The target was a transport-associated OB type 2 domain-containing protein from an unclassified Mycobacterium. Its site was a patch of loops and strands rich in alanine and proline, and the binder was an antibody Fv. All structures and binding effects described here were computed, not measured.

Target sequence: MVRPEAVTVTADPAGTAAVTSVSFLGAVSRVHIALPDGASVSAQMASSAARAFAPGDPVTVGIEPGGVLVTRP

Starting Fv: VH: EVQLQQSGPDLVKPGASVKISCKTSGYTFTDYVIHWVKQSHGKSLEWIGGIITRSGVTSYNQKFKDKATMTVDKSSSTGYMELRSLTSEDSAVYYCTRNPLANDGIIKLDYWGQGTLVTVSS VL: DIQMTQTTSSLSASLGDRVTITCSASQGINNYLNWYQQKPDGTVKLLIYYTSRLQSGVPSRFSGSGSGTDYSLTISNLEPEDIATYYCQQYYNSPLTFGGGTKLEIK

This is the structural model for those sequences.
Amino acid sequence: MVRPEAVTVTADPAGTAAVTSVSFLGAVSRVHIALPDGASVSAQMASSAARAFAPGDPVTVGIEPGGVLVTRP
Amino acid sequence: EVQLQQSGPDLVKPGASVKISCKTSGYTFTDYVIHWVKQSHGKSLEWIGGIITRSGVTSYNQKFKDKATMTVDKSSSTGYMELRSLTSEDSAVYYCTRNPLANDGIIKLDYWGQGTLVTVSS
Amino acid sequence: DIQMTQTTSSLSASLGDRVTITCSASQGINNYLNWYQQKPDGTVKLLIYYTSRLQSGVPSRFSGSGSGTDYSLTISNLEPEDIATYYCQQYYNSPLTFGGGTKLEIK
């Protein structure tokens, strides 16, 4: 499970993933993405950054290093 | 009928620039990505880059990032590619082509322009 | 970059033949592979996308197959209008890359 805030999204004319919708939540928004295999992923970002994306846009998706939390004592 | 009509052939001098147009018709321009492809004489096809027509966002093959600049004009449904600092190695046929904006993960270049011959004189 | 190799650059065949054109990738490309036809006048058409899906308007004598690194295009009953150069193209990773092409001639 990857947290939405750890998902990176870059608009990419050669991308094989696509934006399906953008949900405005206030100061943050979620960009919803369909992957080529039929899976879905969400990326959470500042609402000002989310304005760059629209449904149908091709994107590439990444995971930020350190986006996986390791529980410590 | 879908058409991608490219500008005519150019004979240009070394060091100059050329701007190729790709006028589209028969479909909604902003529903597609425009890509540009180079074909050198007797050589394979090379992808130059693509541009999301709605937003103007580009991605370039690293080989061409300092050579080519892609733009669009949504009001005329036209894509452009400018090639700068021309040398004899830039002599080629250049194609525009399109792929649908869809959420199926498929890039298919389904319609192509007729090609534009650029000849860089020595 | 992913290198796409079509080892046969030129091929001669007779009308009615079954012709197979091969394409290999320098790494697995997960069926993200298209085939294009370029006529002698320079006209380019998409034939097959996603390895095996036939583009609308393309005759059913064209078919595609493969997986991993190895892909092929088959023409089951060669027609005169099939004189062309055939290119494979991957879209698994940027940059998009094409094979070197296979020129098909009819004897």
């Amino acid at each position: 499970m990857v947290r939405p805030e750890a998902v990176t999204v870059t608009a990419d004319p050669a991308g094989t993933a696509a934006v399906t919708s953008v949900s405005f939540l206030g100061a943050v928004s979620r960009v919803h993405i369909a992957l080529p295999d039929g899976a879905s992923v969400s990326a959470q970002m500042a609402s000002s950054a989310a304005r760059a994306f629209a449904p149908g846009d091709p994107v590439t998706v990444g995971i930020e290093p350190g986006g996986v939390l390791v529980t410590r004592p | 009928e879908v058409q991608l009509q490219q500008s005519g052939p150019d004979l240009v001098k070394p060091g100059a620039s050329v701007k190729i147009s790709c006028k589209t018709s028969g479909y909604t321009f902003t529903d597609y990505v425009i890509h540009w492809v180079k074909q050198s004489h007797g050589k394979s096809l090379e992808w130059i880059g693509g541009i999301i027509t709605r937003s103007g966002v580009t991605s370039y093959n690293q080989k061409f990032k300092d050579k080519a600049t892609m733009t669009v004009d949504k009001s005329s449904s036209t894509g452009y590619m400018e090639l700068r600092s021309l040398t004899s190695e830039d002599s080629a046929v250049y194609y525009c082509t399109r792929n649908p904006l869809a959420n199926d993960g498929i890039i298919k270049l389904d319609y192509w322009g007729q090609g534009t011959l650029v000849t860089v004189s020595s | 970059d992913i290198q796409m190799t079509q080892t046969t650059s030129s091929l001669s065949a007779s009308l009615g033949d079954r012709v197979t054109i091969t394409c290999s990738a320098s790494q697995g490309i997960n069926n993200y592979l298209n085939w294009y036809q370029q006529k002698p006048d320079g006209t380019v058409k998409l034939l097959i996308y996603y390895t095996s899906r036939l583009q609308s308007g393309v005759p059913s004598r064209f078919s595609g197959s493969g997986s991993g690194t190895d892909y092929s295009l088959t023409i089951s009953n060669l027609e005169p209008e099939d004189i062309a150069t055939y290119y494979c193209q991957q879209y698994y990773n940027s940059p998009l890359t094409f094979g070197g092409g296979t020129k098909l001639e009819i004897k």

Binder residues carry H: (heavy) or L: (light), target residues have no prefix, and numbering is sequential along each chain. Initially, H:V33, H:I52 and H:S59 surrounded P13, H:W47 lay against A14, and H:R54 formed a salt bridge with D57.

The first candidate combined H:T58R, at a CDR-H2 position grazing P13, with H:I107Q, replacing a CDR-H3 isoleucine that rested on A14. Predicted affinity fell. The arginine remained peripheral, while the glutamine hydrogen-bonded to the backbone of A14 and G15, and L:Y32 left T16. The new bonds may not have repaid the cost of burying a polar group.

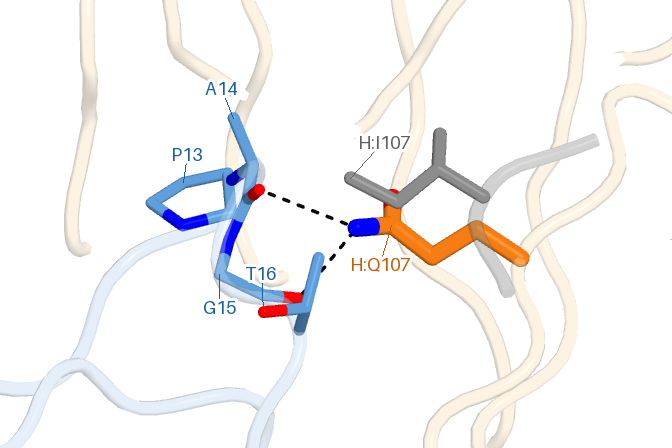
H:I107Q beside P13 to T16, with the old side chain gray, the new one orange and the target blue. The close-ups each come from a single predicted structure, whose polar contacts are dashed; the text goes by what most predictions agree on, which may be fewer bonds.

Next, H:T58S was paired with H:G105L, where the CDR-H3 glycine had only brushed T16. This candidate was expected to be a weaker binder than the start. The serine still skimmed P13, and the leucine reached A17, A18, A34, L35 and P36, so broader nonpolar contact did not suffice.

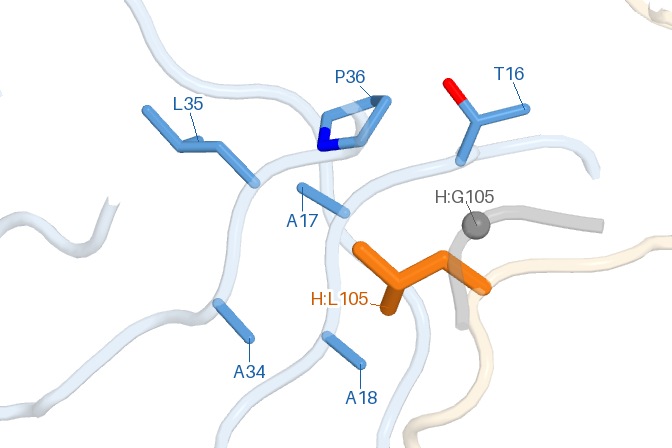
H:G105L with T16 to A18 and A34 to P36.

H:V33Y enlarged the CDR-H1 valine lying on P13, while L:L96M replaced a CDR-L3 leucine at the edge of A14. The pair was predicted to be strongly deleterious, and the complex could not be modelled reliably. Tyrosine may have been too large for the space beside P13, although neither swap was tested alone.

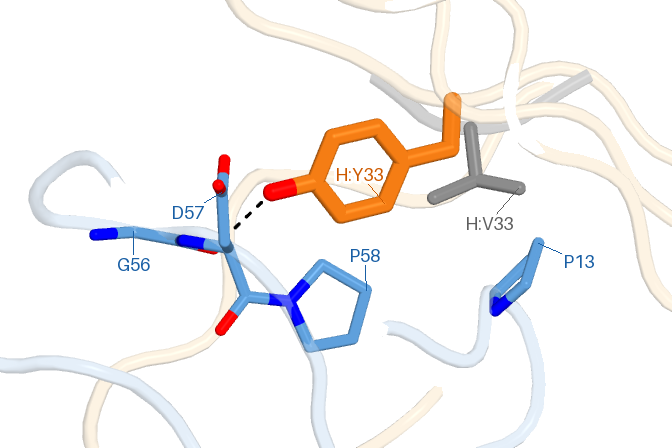
H:V33Y with P13 and G56 to P58.

H:G105F and L:S94L put larger hydrophobic groups at positions that lightly touched T16 and A14, respectively. Predicted affinity dropped sharply, leaving the start as the working design. No dependable binding geometry emerged, so crowding was only a possible explanation.

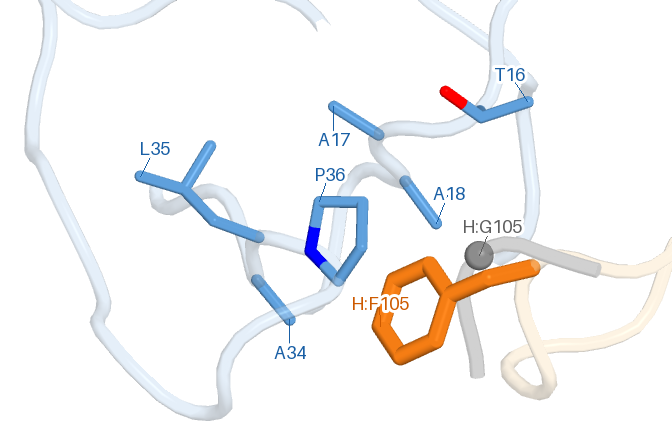
H:G105F near T16 to A18 and A34 to P36.

Two CDR-H3 swaps followed: H:N99K, at an asparagine just reaching P13, and H:L101S, at a leucine resting on P58. Together they were predicted to be beneficial, and both were kept. The lysine lay loosely by P13 and P58, and the serine met G56. H:H35 now pressed against P13 and hydrogen-bonded to its backbone, and H:V33 gained P58, although L:Y91 lost T16. The pair probably let CDR-H1 seat more closely.

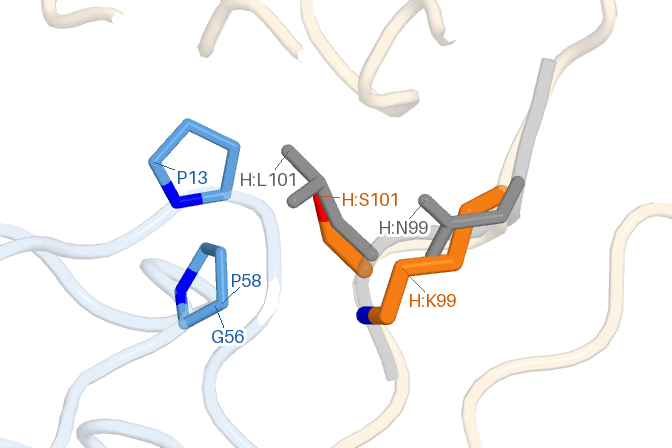
H:N99K and H:L101S with P13, G56 and P58.

H:V57K replaced the CDR-H2 valine that covered A11. The result was expected to be a much weaker binder than the new working design. Lysine still contacted A11, so the contacts did not explain the loss; a flexible, charged chain may have been a poor partner for an alanine methyl group.

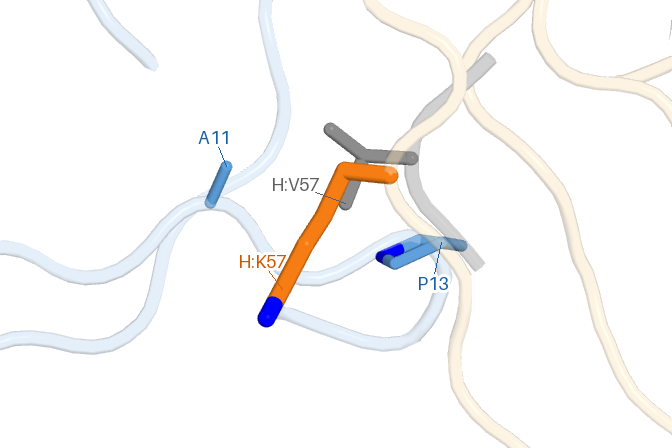
H:V57K beside A11 and P13.

L:L96I exchanged the leucine bordering A14 for its isomer. The swap was predicted to be about neutral and was not retained. Isoleucine made the same marginal contact, consistent with its similar size and chemistry.

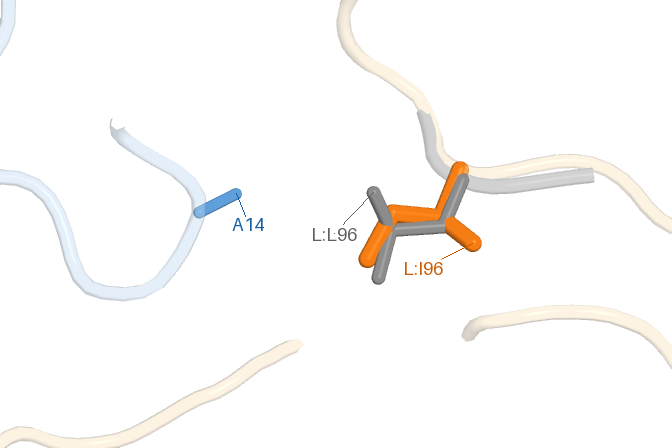
L:L96I next to A14.

In CDR-H3, H:D104P replaced an aspartate that scarcely reached P36. Predicted affinity rose, and the swap joined the working design. Proline settled against the strand residues A18 and A34. Backbone hydrogen bonds formed between H:G105 and T16 and between H:A102 and G56, with H:A102 taking over the G56 packing from H:S101. The ring plausibly suited the nonpolar surface while holding the loop in a complementary shape.

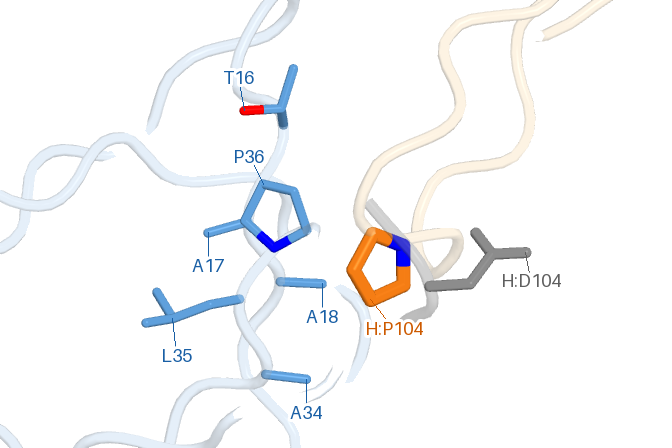
H:D104P with A18, A34, P36 and neighboring target residues.

That proline was then exchanged through H:P104I, together with H:K99Y at the lysine now skirting P13, G15 and P58. The combination was predicted to be deleterious. Both new residues kept their predecessors' contacts, but H:A102 lost its packing and hydrogen bond with G56, suggesting that one or both swaps altered the loop's shape.

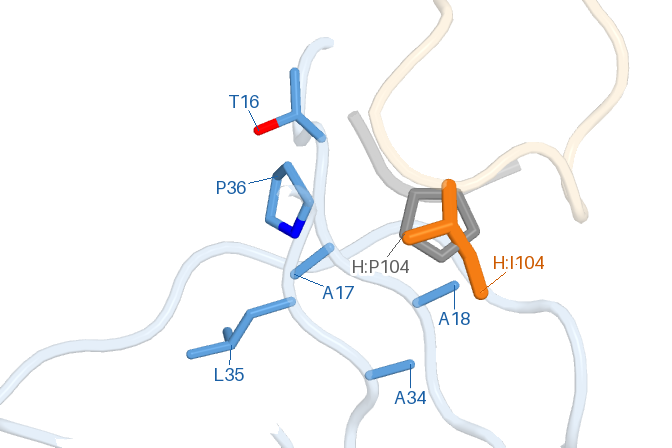
H:P104I with A18, A34 and adjacent target residues.

H:G105P replaced the glycine whose backbone bonded to T16. A weaker binder was expected. Proline contacted T16, A17, A34 and L35, but the backbone bonds to T16 and G56 disappeared and H:P104 left A18. Its restricted backbone probably could not reproduce the glycine conformation.

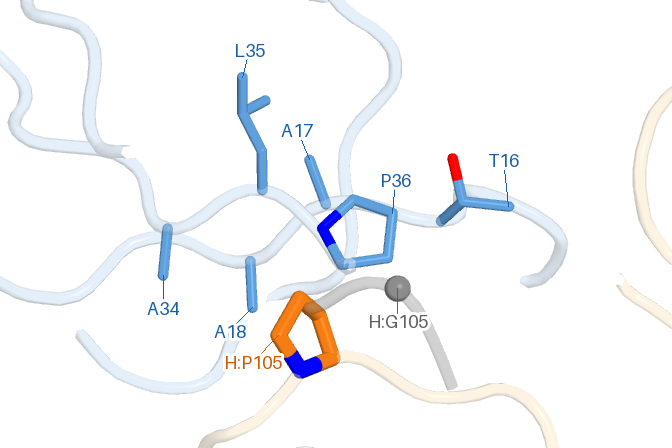
H:G105P near T16 to A18 and A34 to P36, with the previous binder overlaid on the new pose.

The same glycine was next changed by H:G105F alone, and predicted affinity fell steeply. Phenylalanine lay against P36, D37 and G38, and the bonds to T16 and G56 were again missing. Accommodating the ring likely displaced the loop.

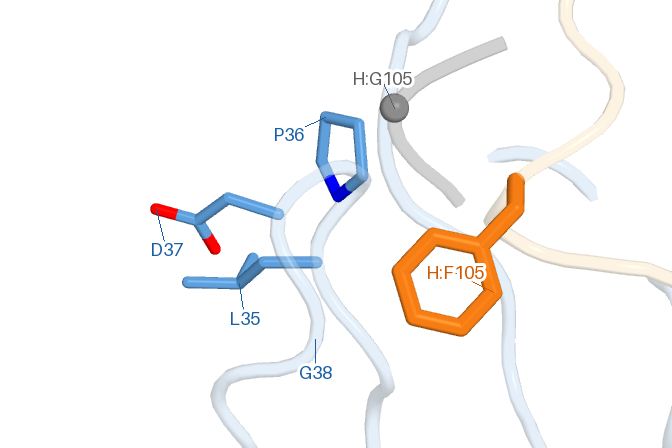
H:G105F beside L35 to G38, with the previous binder overlaid on the new pose.

H:V33T introduced a hydroxyl where valine contacted P13 and P58. It was predicted to be beneficial and was carried forward. Threonine kept both proline contacts, H:H35 gained A14 and H:I52 gained D12, although the H:A102 hydrogen bond to G56 was lost. A similarly sized side chain may have allowed a subtle repacking, but the contacts showed no specific role for the hydroxyl.

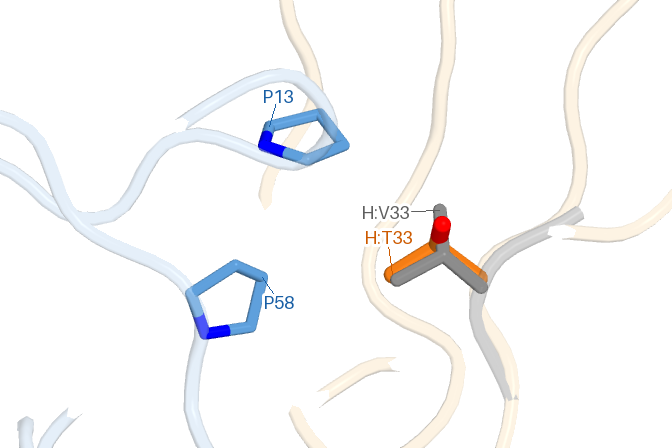
H:V33T with P13 and P58.

H:T33M then lengthened that side chain, while H:G50F added a ring at a CDR-H2 glycine glancing off P13. This candidate was expected to bind far more weakly. Its placement on the target was uncertain, but either swap might have overfilled the space around P13.

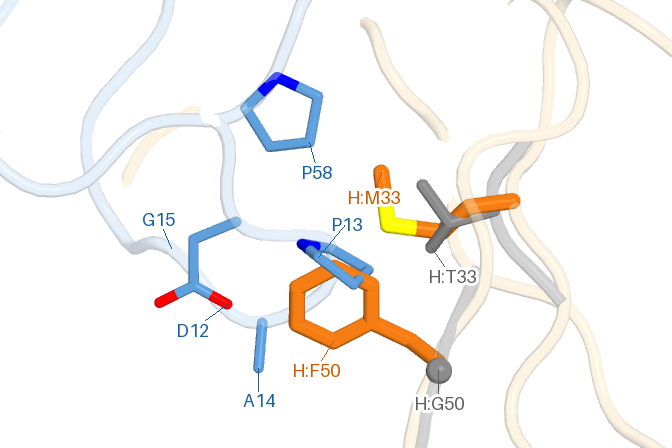
H:T33M and H:G50F with D12 to G15 and P58, overlaid on the working design's pose.

H:K99E reversed the charge near P13, G15 and P58, and H:G105A added a methyl group to the glycine bonded to T16. Predicted affinity fell markedly. Glutamate only grazed P13, and alanine brushed T16 and P36 without the backbone bond. H:H35 lost its P13 hydrogen bond and A14 contact, and H:T33 lost P58, suggesting that the disturbance spread to CDR-H1.

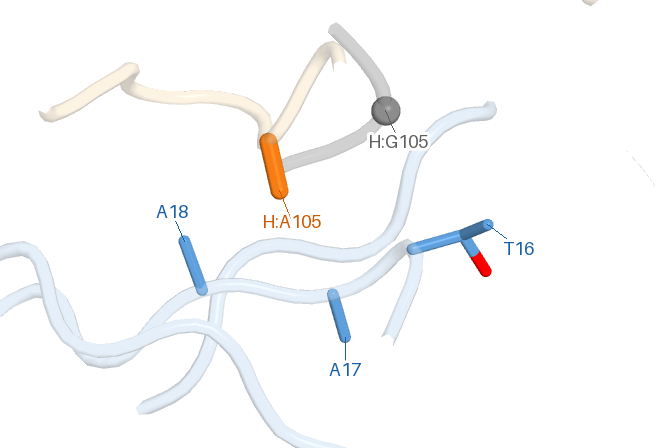
H:G105A beside T16 to A18, with the previous binder overlaid on the new pose.

In CDR-L1, L:Y32D replaced a tyrosine lying against T16. Predicted affinity hardly changed, and the tyrosine was kept. Aspartate made no persistent target contact, implying that the ring's contact contributed little.

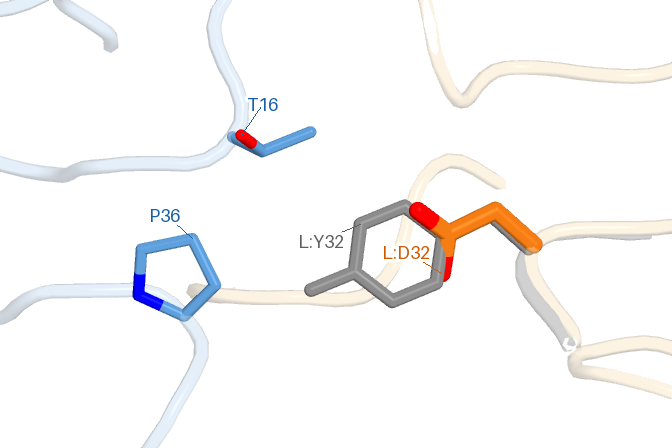
L:Y32D with T16 and P36.

The best design carried H:V33T, H:N99K, H:L101S and H:D104P. It was expected to be a much stronger binder than the start, and its interface was modelled with confidence.

Final Fv: VH: EVQLQQSGPDLVKPGASVKISCKTSGYTFTDYTIHWVKQSHGKSLEWIGGIITRSGVTSYNQKFKDKATMTVDKSSSTGYMELRSLTSEDSAVYYCTRKPSANPGIIKLDYWGQGTLVTVSS VL: DIQMTQTTSSLSASLGDRVTITCSASQGINNYLNWYQQKPDGTVKLLIYYTSRLQSGVPSRFSGSGSGTDYSLTISNLEPEDIATYYCQQYYNSPLTFGGGTKLEIK

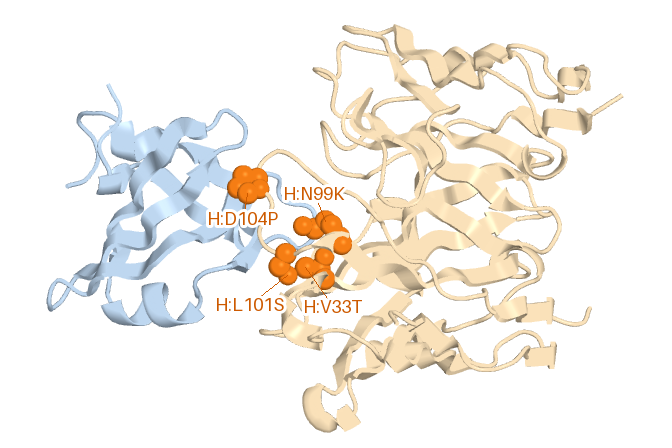
The final complex, with the target pale blue, the binder pale orange and the changed side chains as orange spheres.

Overall, the predictions favored a close heavy-chain fit around P13, A14 and P58: a compact threonine at H:33, H:H35 bonded to the P13 backbone, and nonpolar packing from H:W47 and H:I52, with H:V57 on A11. The H:R54 salt bridge to D57 persisted, although that position, like H:35, H:47 and H:52, was never varied. In CDR-H3, they favored H:K99 and H:S101 as a pair, proline at H:104 against A18 and A34, and glycine at H:105 for backbone bonding to T16. The light chain tolerated the single swaps tried at L:32 and L:96. The predictions argued against lysine at H:57, every replacement tried at H:105 and, on the evidence of paired swaps only, bulky groups at H:33 or H:50.